# An antibody against an FCP1 homology domain

The surface this antibody covers is built mostly from helices and loops, with hydrophobic side chains lying among charged ones. It belongs to an FCP1 homology domain-containing protein from Selenomonas ruminantium.

Target: MKVIFLDVDGVLNSAQDGYSIRLKTDSHLKLLQYIVKETGAKIVLSSSWRIGFTPASKNLLARFKEYGLELMDCTPELSSVCRGDEIRKWLNDTECIVENFVILDDEANMAEFTEKNLVQTDTNVGLQEKEATKCIKMLNA

Starting Fv: VH: QVQLQESGAELVRPGASVKLSCKASGYIFTNSAINWVKQRPGQGLEWIGNIDPKDGDTNYNQKFKDKATLTVDKSSNTAYIQLSSPTSEDSAVYYCTRQNIVKSYWGQGTTLTVSA VL: DIQLTQSPALMSASPGEKVTMTCSASSSVLFIYWYQQKPRSSPKPWIYLTSNLQSGVPARFSGSGSGTSYSLTISSMEAEDAATYYCQQNEDDPWTFGGGTKLELK

Nothing here is measured: the structures are computed, and each verdict on binding is a model's judgment of the interface. Antibody residues carry VH or VL and are numbered sequentially along each chain, not by an antibody scheme; unprefixed residues are the target's. Each trial modifies the parent, the best design so far, and only improvements carry forward.

## The heavy-chain loops and their neighbors

Q: Trial 1 changes VH tyrosine 27 to tryptophan and VH lysine 103 to phenylalanine. The tyrosine grazes Glu77, and the lysine forms a salt bridge with Asp73. How does this compare with the parent?

A: It probably underperforms by a wide margin. VH Trp27 still grazes Glu77, VH Phe103 only brushes Asp73 and Cys74, and VH Ile101 trades Leu45 and Arg50 for Phe53. The lost charge pair may matter, but neither substitution is tested alone.

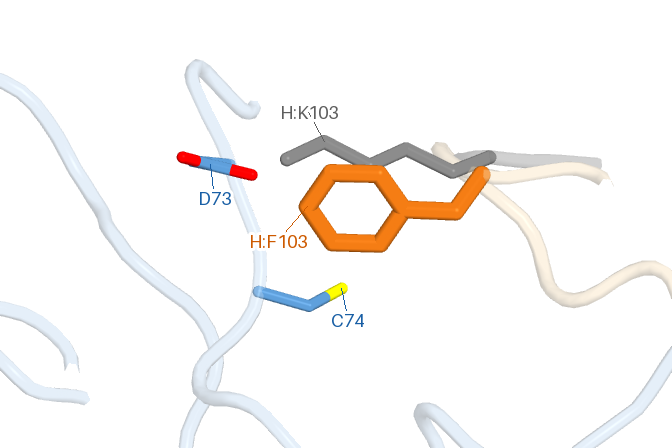
VH lysine 103 (gray) to phenylalanine (orange), with the target's Asp73 and Cys74 in blue. These views use one predicted model apiece and draw its polar contacts as dashes; a bond that most other predictions lack is treated as absent in the text.

Q: Trial 2 changes VH arginine 98, salt-bridged to Glu77, to tyrosine. Is complex formation favored or disfavored?

A: Neither, by prediction. VH Tyr98 and VH Asn31 both hydrogen-bond to Glu77, perhaps compensating for the salt bridge.

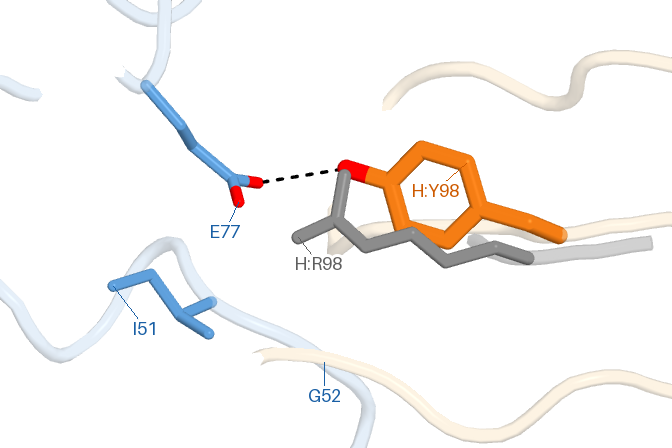
VH arginine 98 to tyrosine, with Ile51, Gly52 and Glu77.

Q: Trial 3 changes VH isoleucine 101 to leucine and VL glutamate 91 to aspartate. The isoleucine, in CDR-H3, nestles among Leu45, Arg50, Ser57, Leu61 and Leu71, bonding backbone to backbone with Arg50; the glutamate's backbone hydrogen-bonds to Lys58. Is recognition compromised?

A: No, predicted recognition is about the same. VH Leu101 loses Leu45 and the backbone bond but gains Phe53, while VL Asp91 just reaches Lys58. Leucine plausibly fills much the same hydrophobic space.

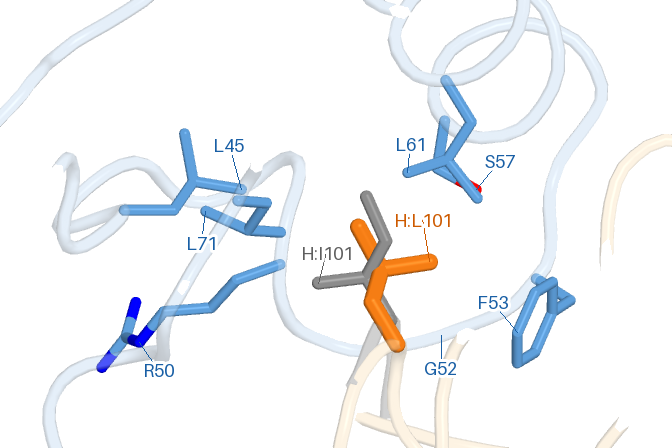
VH isoleucine 101 to leucine, among Leu45, Arg50, Phe53, Ser57, Leu61 and Leu71.

Q: Trial 4 pairs VH arginine 98 to tyrosine with VL serine 55 to glycine. The arginine pairs with Glu77, and the serine hydrogen-bonds to Glu95. Better, worse or tie?

A: A predicted tie. VH Tyr98 again bonds to Glu77, VH Ser32 gains a hydrogen bond to the Gly52 backbone, and VL Gly55 makes no lasting contact. The Glu95 bond looks dispensable here.

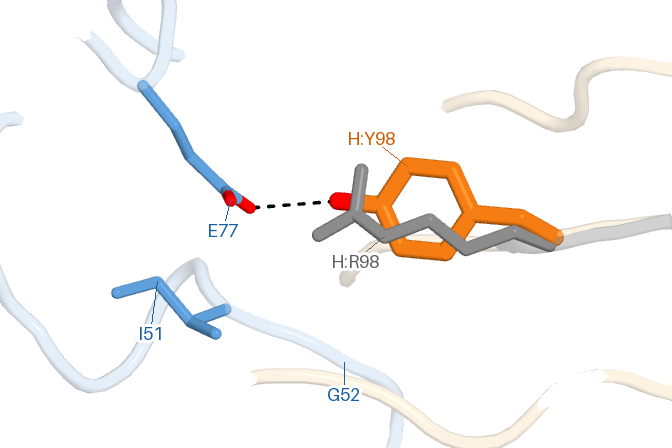
VH arginine 98 to tyrosine, near Ile51, Gly52 and Glu77.

## The Lys65 helix and nearby loops

Q: Trial 5 changes VL leucine 30 to glutamine. This CDR-L1 leucine rests on Ala62 and Lys65, and its backbone hydrogen-bonds to Lys65. Is the substitution deleterious?

A: Yes, strongly so in the prediction. VL Gln30 merely skims Lys58, Ala62 and Lys65, without the hydrogen bond. A polar amide probably suits alanine's methyl group and lysine's hydrocarbon stem poorly.

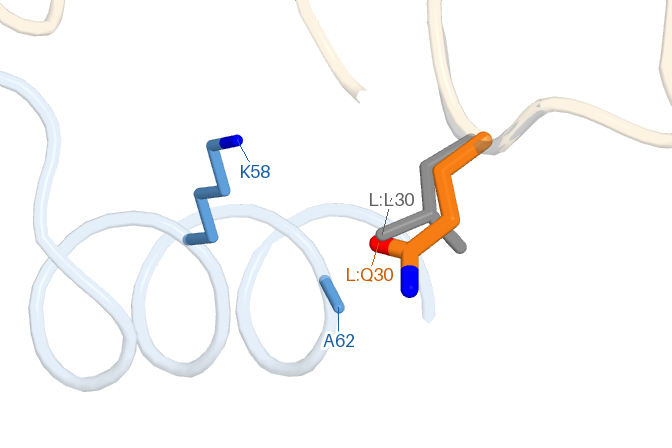
VL leucine 30 to glutamine beside Lys58 and Ala62, with the old binder overlaid on the new pose.

Q: Trial 6 changes VH valine 102 to glutamate and VL asparagine 52 to phenylalanine. The valine lies against Leu71, Asp73 and Cys74; the asparagine brushes Leu71 and Met72. How does the variant fare?

A: It probably matches the parent. VH Glu102 hydrogen-bonds to the Cys74 backbone but sits near the negative Asp73, while VL Phe52 settles onto Leu71 and Met72. Repulsion and new contacts may cancel.

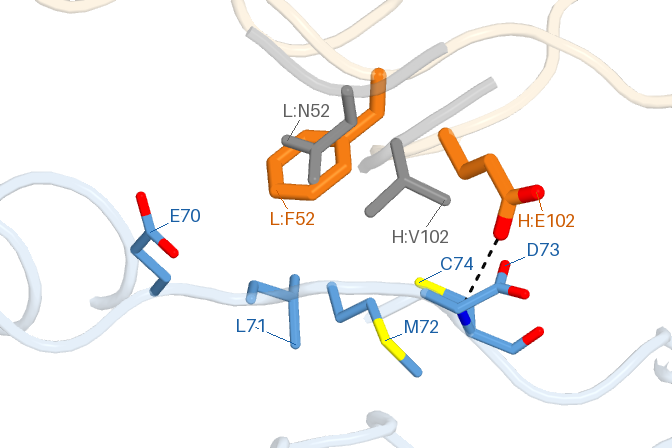
VH valine 102 to glutamate and VL asparagine 52 to phenylalanine, along Glu70 through Cys74.

Q: Trial 7 changes VH asparagine 31, which touches Ile51, to arginine, and VL leucine 30, on Ala62 and Lys65, to threonine. Does this favor the complex?

A: No, it is predicted to be disfavored. VH Arg31 keeps Ile51, but VL Thr30 loses Ala62 and the backbone bond to Lys65. Threonine may be too short and polar, though the arginine could also contribute.

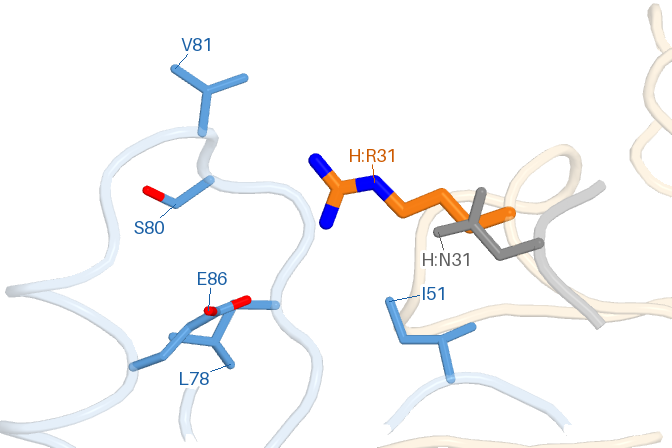
VH asparagine 31 to arginine, with Ile51, Leu78, Ser80, Val81 and Glu86.

## The center of CDR-H3

Q: Trial 8 changes VH isoleucine 101, in the pocket lined by Leu45, Arg50, Ser57, Leu61 and Leu71, to methionine. Does recognition suffer?

A: No, predicted recognition improves, and this becomes the parent. VH Met101 gains Phe53 while losing Leu45 and the Arg50 backbone bond. VH Asn31 now bonds to Glu77, and VH Asn100 meets Gly52. Leucine reaches the same pocket residues, so these alone do not explain the gain; methionine's flexible, unbranched chain may fit more comfortably.

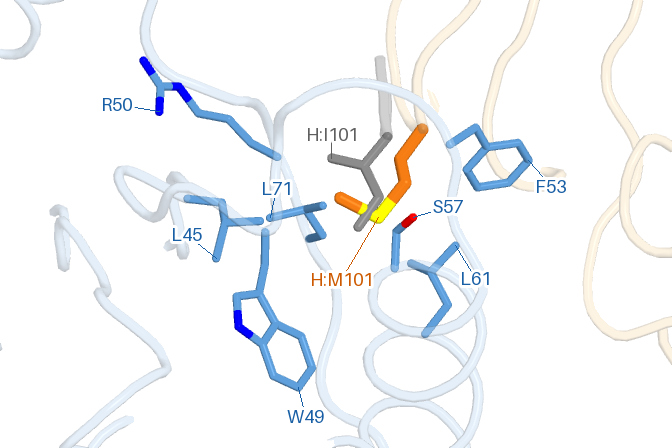
VH isoleucine 101 to methionine, among Leu45, Trp49, Arg50, Phe53, Ser57, Leu61 and Leu71.

Q: Trial 9 changes VH glutamine 99, in light contact with Gly52 and Phe53, to tyrosine. Better, worse or tie?

A: Worse, as modelled. VH Tyr99 leans on Phe53, but VH Asn100 loses Gly52. The bulky ring may displace its neighbor in the loop.

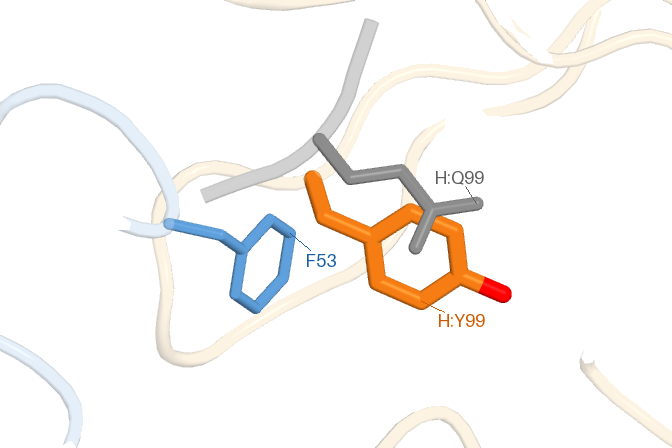
VH glutamine 99 to tyrosine, beside Phe53.

## The charged rim

Q: Trial 10 changes VH arginine 98 to threonine and VL leucine 30 to phenylalanine. The arginine pairs with Glu77; the leucine touches Ala62 and bonds through its backbone to Lys65. Is this deleterious?

A: Yes, predicted binding declines. VL Phe30 lies on Ala62 and Lys65 without the backbone bond, and VH Thr98 has no stable partner. Threonine is probably too short to reach Glu77, although either substitution could be responsible.

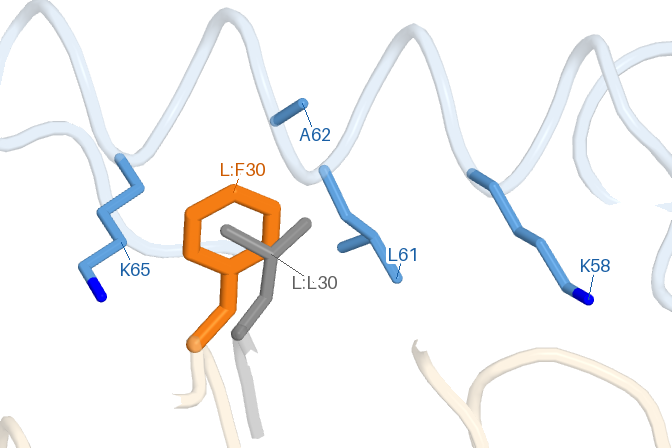
VL leucine 30 to phenylalanine, with Lys58, Leu61, Ala62 and Lys65.

Q: Trial 11 changes VL leucine 30, at Ala62 and Lys65, to phenylalanine, and VL serine 55, bonded to Glu95, to asparagine. How does this compare with the parent?

A: It probably falls far short. VL Phe30 retains leucine's contacts, VL Asn55 lets go of Glu95, and VH Asn100 loses Gly52. The contacts do not readily explain so large a drop.

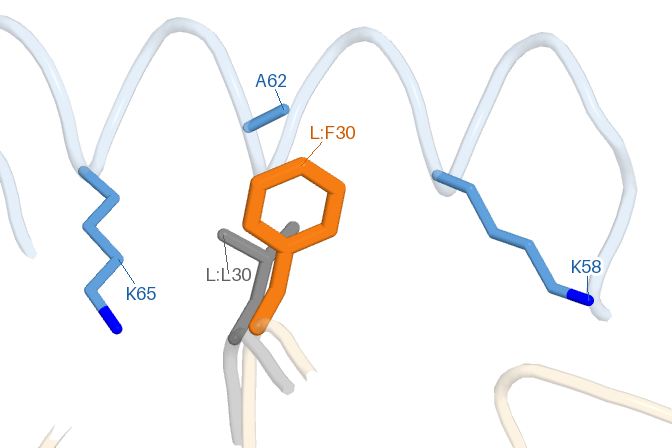
VL leucine 30 to phenylalanine, with Lys58, Ala62 and Lys65.

## Around Gly52 and Phe53

Q: Trial 12 changes VH asparagine 100, against Gly52, to aspartate, and VL phenylalanine 31, against Leu61 and Lys65, to tyrosine. Is complex formation favored or disfavored?

A: Favored in the prediction, so both join the parent. Each keeps its packing and adds a hydrogen bond to the target's backbone: VH Asp100 at Gly52, VL Tyr31 at Leu61. Together these may outweigh the aspartate's proximity to the like-charged Glu77 and the contacts lost by VH Asn31 and VL Ser55.

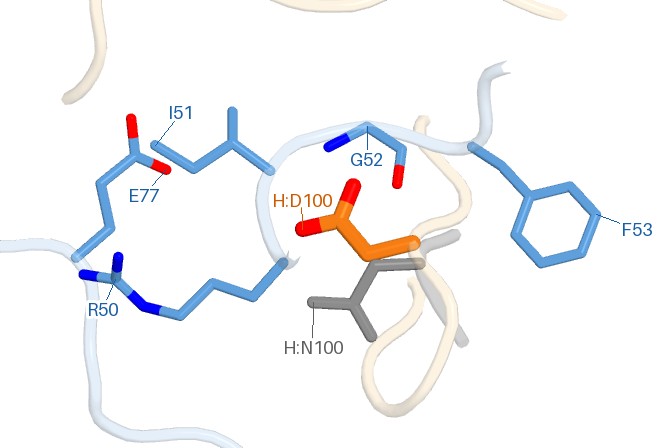
VH asparagine 100 to aspartate, with Arg50, Ile51, Gly52, Phe53 and Glu77.

Q: Trial 13 changes VL tyrosine 33, which grazes Phe53, and VL asparagine 90, which rests against it, both to phenylalanine. Is recognition compromised?

A: No, it is expected to improve, and both carry forward. VL Phe33 still grazes Phe53, and VL Phe90 presses against it. VH Gln99 gains packing and a backbone hydrogen bond there, as VH Met101 gives up that contact. A less polar enclosure probably suits the target's ring.

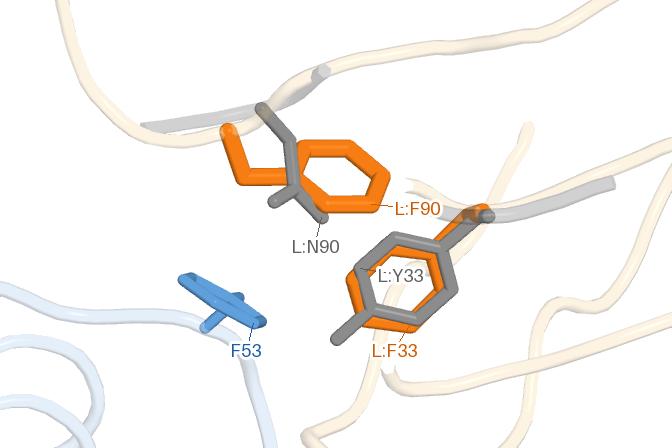
VL asparagine 90 and VL tyrosine 33, each to phenylalanine, around Phe53.

Q: Trial 14 changes VL phenylalanine 33, only just touching Phe53, to leucine. Better, worse or tie?

A: Much worse, by prediction. VL Leu33 makes no consistent contact, VH Gln99 loses its packing against Phe53, and VL Leu30 loses its bond to Lys65. The ring may brace the surrounding loops.

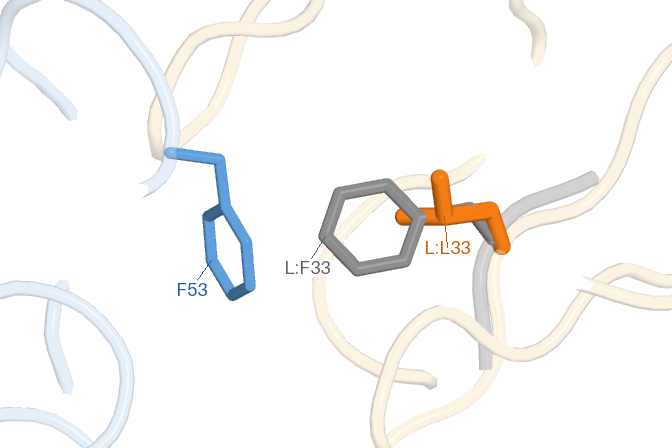
VL phenylalanine 33 to leucine, near Phe53.

## The whole interface

The best design comes from trial 13. It carries VH Asp100 and VH Met101 with VL Tyr31, VL Phe33 and VL Phe90, and its confidently modelled interface is predicted to be far better than the starting one.

Final Fv: VH: QVQLQESGAELVRPGASVKLSCKASGYIFTNSAINWVKQRPGQGLEWIGNIDPKDGDTNYNQKFKDKATLTVDKSSNTAYIQLSSPTSEDSAVYYCTRQDMVKSYWGQGTTLTVSA VL: DIQLTQSPALMSASPGEKVTMTCSASSSVLYIFWYQQKPRSSPKPWIYLTSNLQSGVPARFSGSGSGTSYSLTISSMEAEDAATYYCQQFEDDPWTFGGGTKLELK

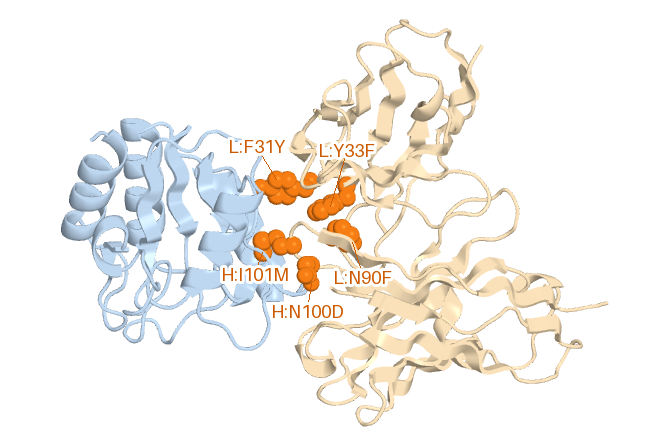
The final complex, with the target pale blue, the binder pale orange and the substituted side chains as orange spheres.

The predictions favor a flexible hydrophobic side chain, VH Met101, in the pocket around Leu61 and Leu71, and VL Leu30 against Ala62 and Lys65. They also favor two pairs, each introduced together: VH Asp100 and VL Tyr31 hydrogen-bonding to the target's backbone, and aromatic VL Phe33 and VL Phe90 near Phe53. At VH 98, either arginine or tyrosine supplies a long hydrogen-bond donor for Glu77.

The clearest things to avoid are glutamine at VL 30, leucine at VL 33 and tyrosine at VH 99. Threonine or phenylalanine at VL 30, threonine at VH 98 and phenylalanine at VH 103 also look risky, though each appears only alongside another substitution.